Student: The target is a MOSC domain-containing protein from Gammaproteobacteria.

Target sequence: MRWRSLLPPWRRSAPAPRLAAIFVSPRAGAPMQALRAADAATGQGLVGDRYQTGSGHWHPVESCQVTLISADDLGRAQRRLPVALDHGEHRRNLVISGMRTRALEGRRFRIGTAQFEYWKPRPPCGYINQVTGENMAKALGRNSGVCLLVLEGGRLEVGDAVILEPPETA

Starting minibinder sequence: QNEDEAGKKAVNDEYPIQIELSELLEAGDVEGAREKLKEMEDYIEANKDGDDFVLWLHNEHLRAYKKALEAVEKAQQ

The structures and binding effects here are all model predictions, so experiments might show something different.

What does Glu26Lys do in the binder's first helix?

Tutor: Predicted binding is reduced. Glu26 only grazes the target's His59, whereas the lysine lies against the target's Trp58 and the binder shifts position. The new contact apparently does not make up for that shift or the reversed charge.

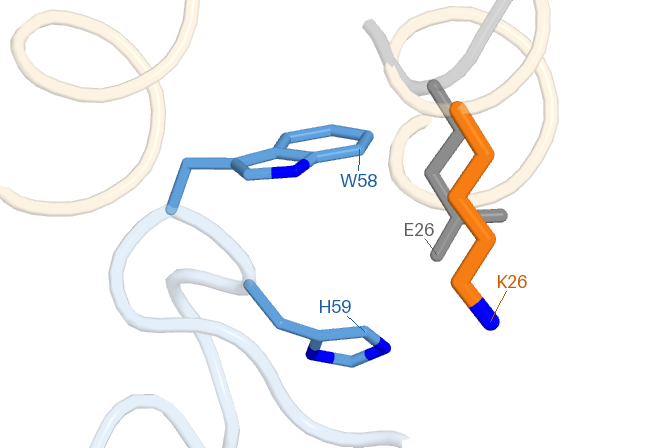
Glu26Lys near the target's Trp58 and His59, with the old side chain gray, the new one orange and target residues blue. Dashes in these pictures mark polar contacts in a single prediction; a bond that most other predictions lack is treated as absent in the text.

Student: What about Tyr15Glu/Phe53Gln/Trp56Glu?

Tutor: This variant comes out far behind in the prediction. Tyr15, in helix 1, rests on the target's Gly126 and Tyr127. In helix 3, Phe53 covers the target's Ala137, Lys138 and Gly141, while Trp56 meets its Pro123 and Arg142. With polar replacements, the binder has no reliable placement. Losing so much aromatic surface is the likely cause, though the mutations cannot be judged separately.

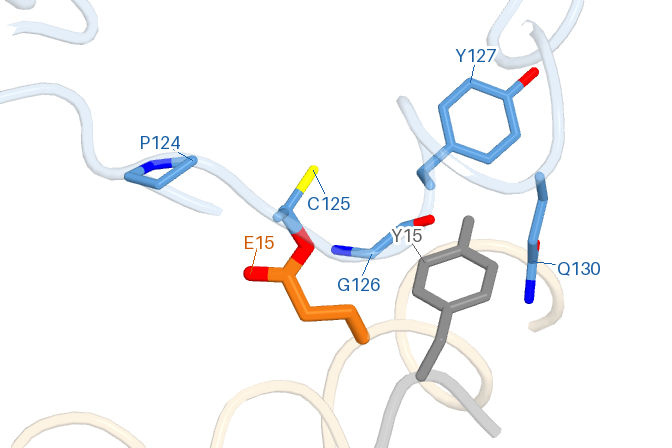
Tyr15Glu beside the target's Gly126 and Tyr127.

Student: And Asp4Asn/Phe53His/Trp56Asp?

Tutor: The modelled interface deteriorates. Asp4, in helix 1, starts with a backbone hydrogen bond to the target's Asn135, but the variant's contacts are uncertain. Aspartate might seem a good partner for the target's Arg142, yet this combination does not match the original residues.

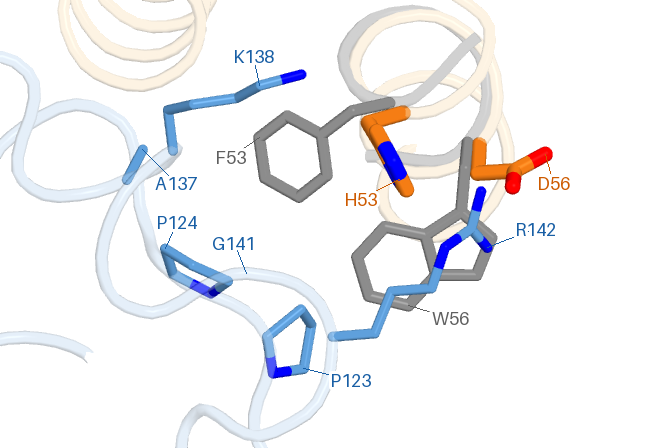
Phe53His/Trp56Asp laid onto the earlier pose, near the target's Pro123, Lys138 and Arg142.

Student: What happens with Trp56Ala alone?

Tutor: It is expected to reduce affinity sharply, and no dependable pose remains. Proline rings and arginine side chains both stack well on aromatic faces, and a methyl group probably cannot replace tryptophan against the target's Pro123 and Arg142.

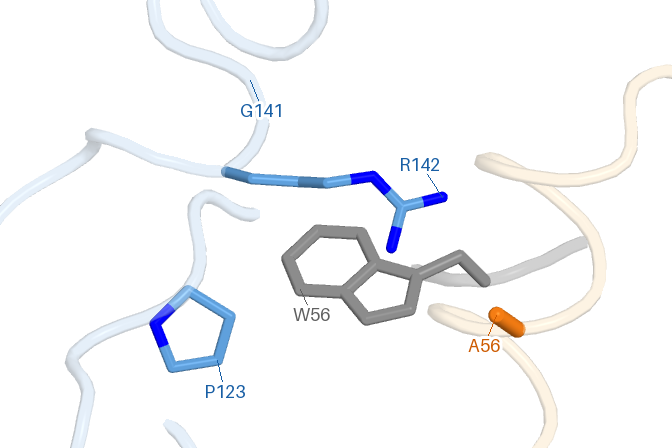
Trp56Ala near the target's Pro123 and Arg142.

Student: How does Trp56His compare with the running best?

Tutor: It also falls far behind in the prediction, with its position unresolved. Histidine is aromatic but smaller and more polar, which suggests that this site needs tryptophan's broad surface.

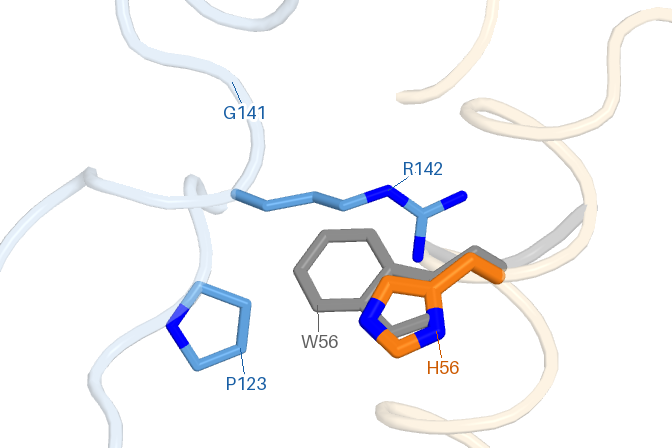
Trp56His laid onto the earlier pose, near the target's Pro123 and Arg142.

Student: What about Phe53Trp?

Tutor: Predicted binding is reduced, and the docking becomes uncertain. Phenylalanine lies against the target's Ala137, Lys138 and Gly141, where small residues let a flat ring approach closely. The bulkier indole may fit that patch less well.

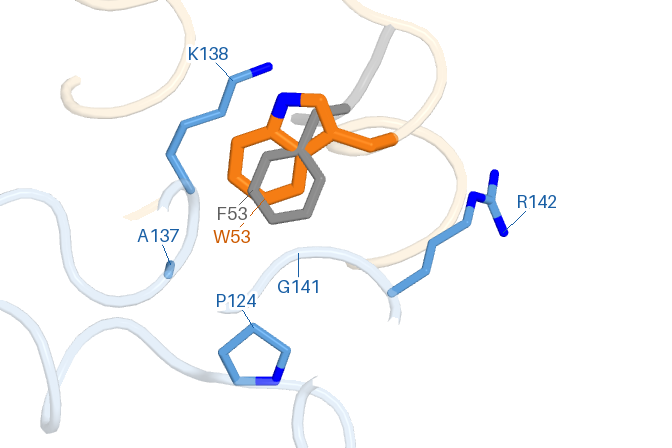
Phe53Trp beside the target's Ala137, Lys138 and Gly141.

Student: And Lys8Met, in helix 1?

Tutor: The modelled interface deteriorates. Lys8 runs along the target's Glu134 and Asn135 and hydrogen-bonds to the backbone of its Gly133. Methionine offers a long chain without the charged, hydrogen-donating tip, which may be why the variant has no trustworthy pose.

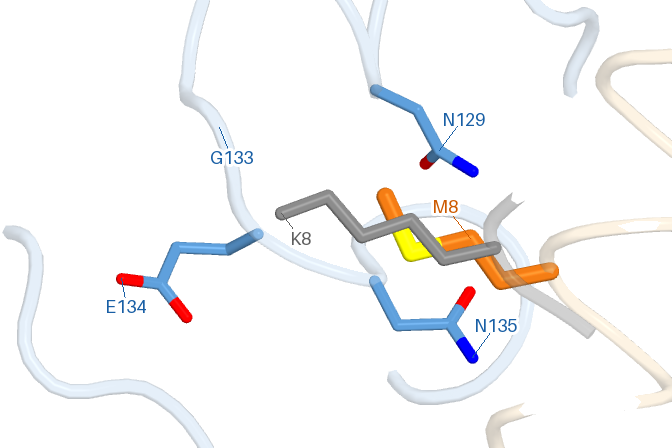
Lys8Met near the target's Gly133, Glu134 and Asn135.

Student: What comes of Asp4Tyr/Asn12Thr/Trp56Asp?

Tutor: A large loss of affinity is expected, and the new contacts cannot be established. Asn12, in helix 1, originally hydrogen-bonds to the target's Asn129, which the shorter threonine might not reach. Losing Trp56 could explain much of the drop, but the shares are unknown.

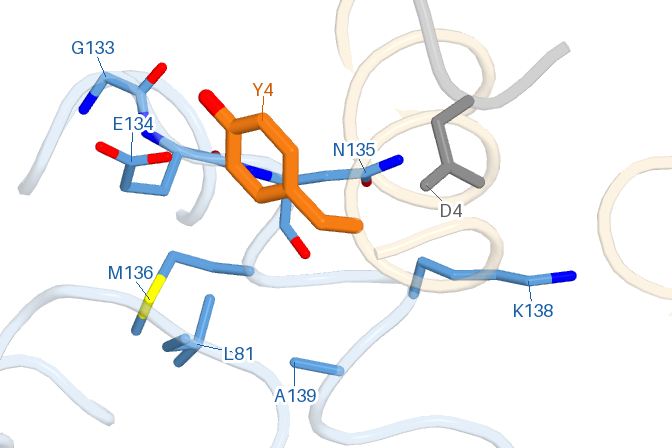
Asp4Tyr laid onto the earlier pose, near the target's Glu134, Asn135 and Lys138.

Student: How about Val11Glu?

Tutor: It comes out behind in the prediction, without a clear binding position. Val11, in helix 1, lightly brushes the target's Cys125, Gly126, Asn129 and Ala137. A longer, charged side chain is probably hard to accommodate among these uncharged neighbours.

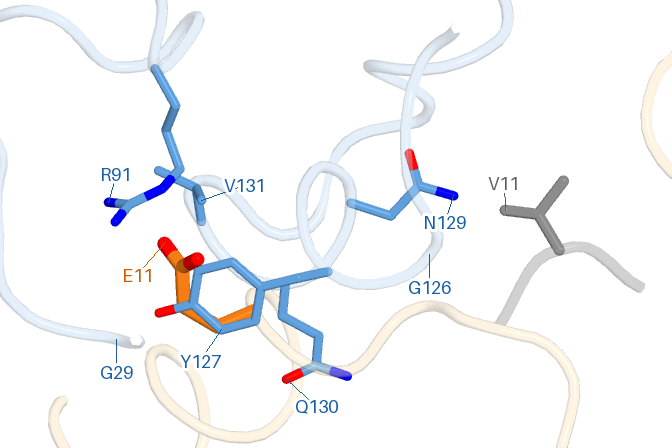
Val11Glu laid onto the earlier pose, near the target's Gly126 and Asn129.

Student: And Asp4Glu/Tyr15Phe/Phe53Asp?

Tutor: Predicted binding is reduced, and the placement is again doubtful. The first two mutations are conservative, while the third puts a small carboxylate where a ring covers the target's Ala137 and Gly141. That makes Phe53Asp the natural suspect, though it is not isolated.

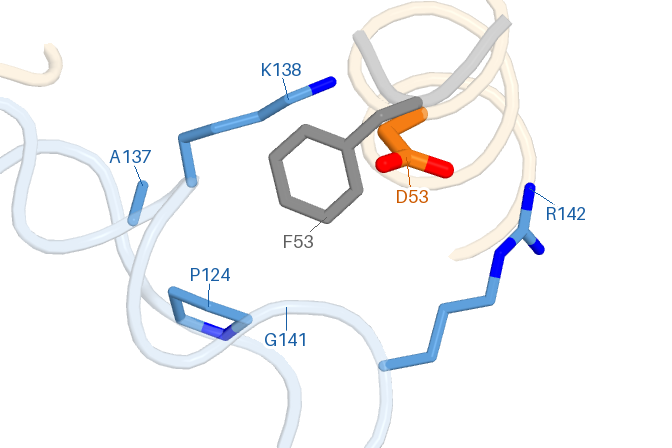
Phe53Asp laid onto the earlier pose, near the target's Ala137, Lys138 and Gly141.

Student: What does Tyr15Ala/Glu26Tyr/His61Ile do?

Tutor: Predicted binding is essentially unchanged, although the binder moves. Ala15 loses the tyrosine's contacts, and Tyr26 settles against the target's His59. In helix 3, His61 gives up its hydrogen bond to the target's Pro124 backbone, and the isoleucine meets the target's Lys120.

Elsewhere, the binder's Lys8 and Asn12 lose their hydrogen bonds, while its Gln18 forms one with the target's Lys120. The binder's Phe53 and Trp56 gain the target's Arg142 and Pro121, respectively. Gains and losses seem to cancel, and the starting design remains the running best.

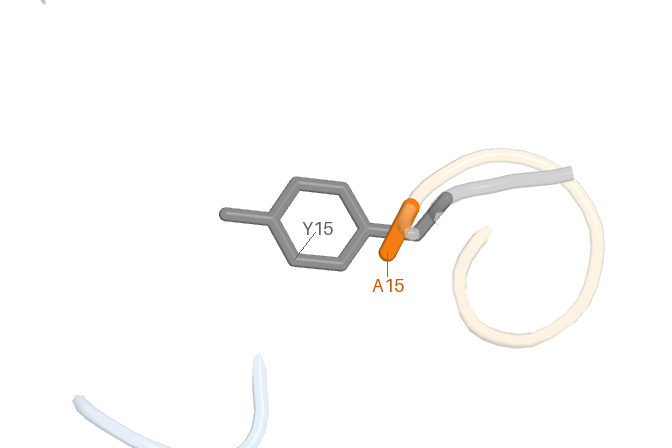
Tyr15Ala with the old binder laid onto the new pose, and no target residue close enough to draw.

Student: What about Gln18Met, in helix 1?

Tutor: The modelled interface improves. Glutamine only skims the target's Gly126, whereas methionine nestles against its His59, Val61 and Cys125. A flexible, nonpolar chain plausibly suits this largely hydrophobic patch better than an amide. The binder's Tyr15 also gains contact with the target's Cys125, and the binder's His61 with the target's Val61. This variant becomes the running best.

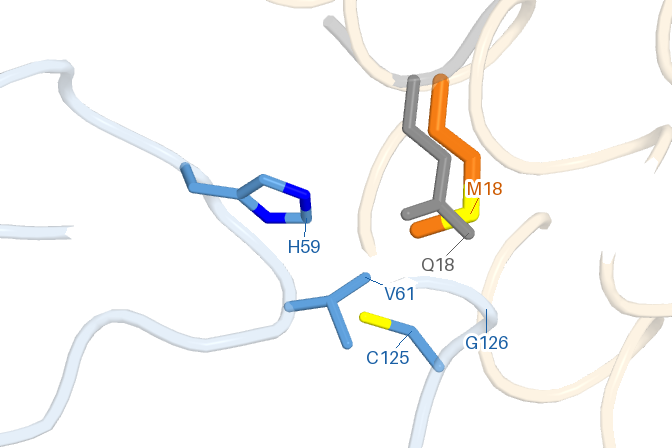
Gln18Met among the target's His59, Val61, Cys125 and Gly126.

Student: And adding Ile19Val/Leu55Lys/Glu70Ala?

Tutor: That comes out ahead in the prediction, so all three are carried forward. Ile19, in helix 1, makes slight contact with the target's His59, which valine does not maintain. Positions 55 and 70, in helix 3, have no lasting contact before or after, and Met18 loses its contact with the target's Cys125. The contacts do not explain the gain, and no single mutation can take the credit.

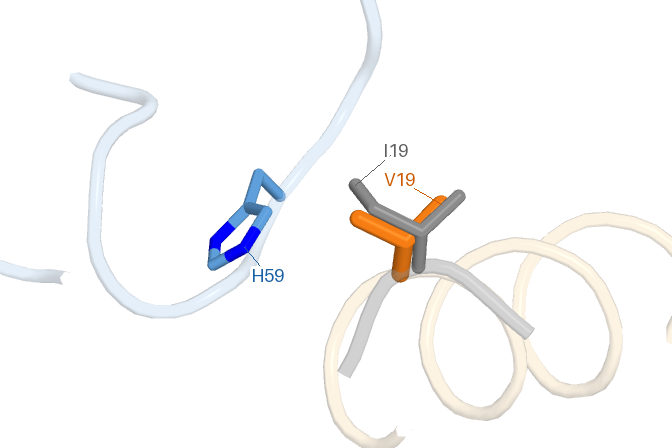
Ile19Val near the target's His59.

Student: What happens with Glu26Lys/Trp56Val/Glu60Ser?

Tutor: Predicted binding is greatly reduced, with no convincing pose. In the running best, Glu26 rests on the target's Trp58, Trp56 on its Pro123 and Arg142, and Glu60, in helix 3, just reaches that proline. The result fits the earlier losses at positions 26 and 56, and says little about serine itself.

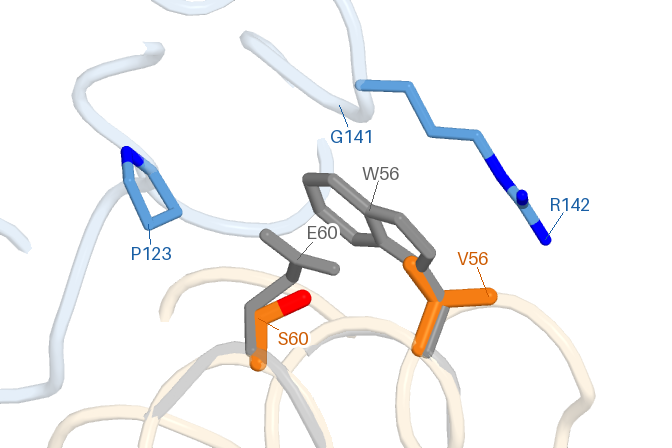
Trp56Val/Glu60Ser laid onto the earlier pose, near the target's Pro123 and Arg142.

Student: How about His58Phe, in the binder's helix 3?

Tutor: It is expected to enhance affinity and joins the running best. Neither side chain keeps in contact with the target. Phenylalanine might stabilize the binder's own helical packing, but that is conjecture.

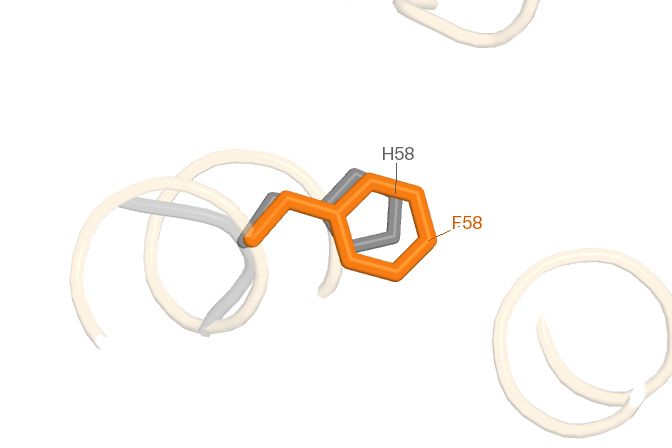
His58Phe, with no target residue close enough to draw.

Student: And Pro16Lys?

Tutor: Predicted binding stays about the same, so the proline is kept. Replacing a proline often favors a helix, but no benefit shows here, and neither residue at this helix 1 position engages the target steadily.

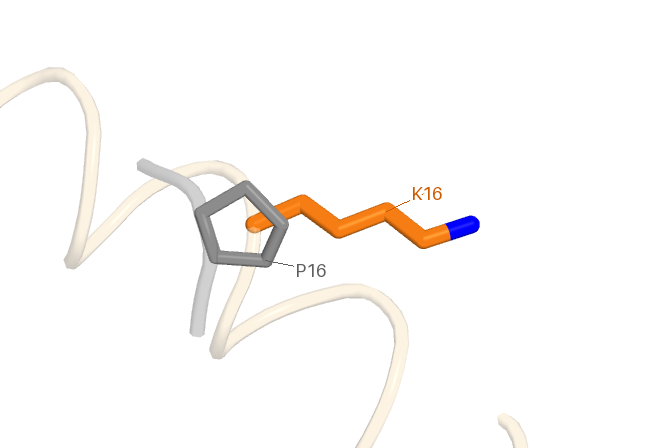
Pro16Lys, with no target residue close enough to draw.

Student: Which design is best overall?

Tutor: The one carrying Gln18Met/Ile19Val/Leu55Lys/His58Phe/Glu70Ala. It comes out far ahead of the start in the prediction, with a confidently modelled interface.

Final sequence: QNEDEAGKKAVNDEYPIMVELSELLEAGDVEGAREKLKEMEDYIEANKDGDDFVKWLFNEHLRAYKKALAAVEKAQQ

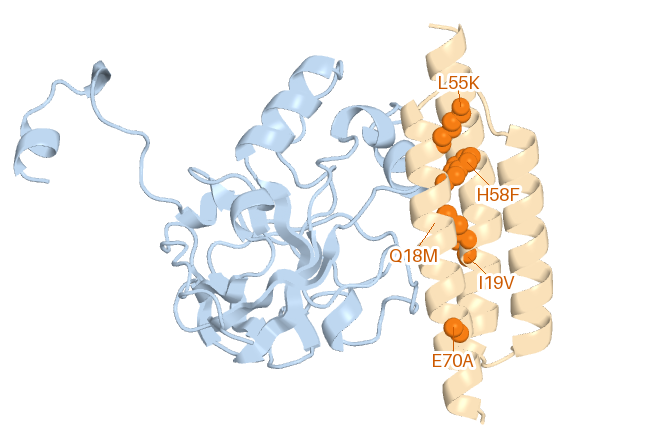
The whole final complex, with the target pale blue, the binder pale orange and side chains that differ from the start as orange spheres.

Student: So what does this target want from a binder?

Tutor: The predictions favor aromatic residues on helix 3: above all Trp56 against the target's Pro123 and Arg142, and Phe53 over its Ala137, Lys138 and Gly141. They also favor nonpolar Met18, which in the final design touches the target's His59, Val61 and Cys125. Beside it, the binder's Tyr15 covers the target's Cys125, Gly126 and Tyr127, while the binder's Leu25, Glu26 and Ala68 meet the target's Trp58.

Polar contacts complete the modelled interface. The binder's Lys8 and His61 hydrogen-bond to the target's backbone at Gly133 and Pro124, the binder's Asn12 and Tyr65 hydrogen-bond to the target's Asn129 and His59, and the binder's Asp4 and Asp51 form salt bridges with the target's Lys138. Of these, only Lys8 is changed on its own, so it has the clearest support.

In the binder, the predictions argue against shrinking Trp56, enlarging Phe53, removing the charged tip of Lys8, or placing glutamate at 11 or lysine at 26. They also reward some changes away from the target, such as phenylalanine at 58, for reasons the contacts leave open.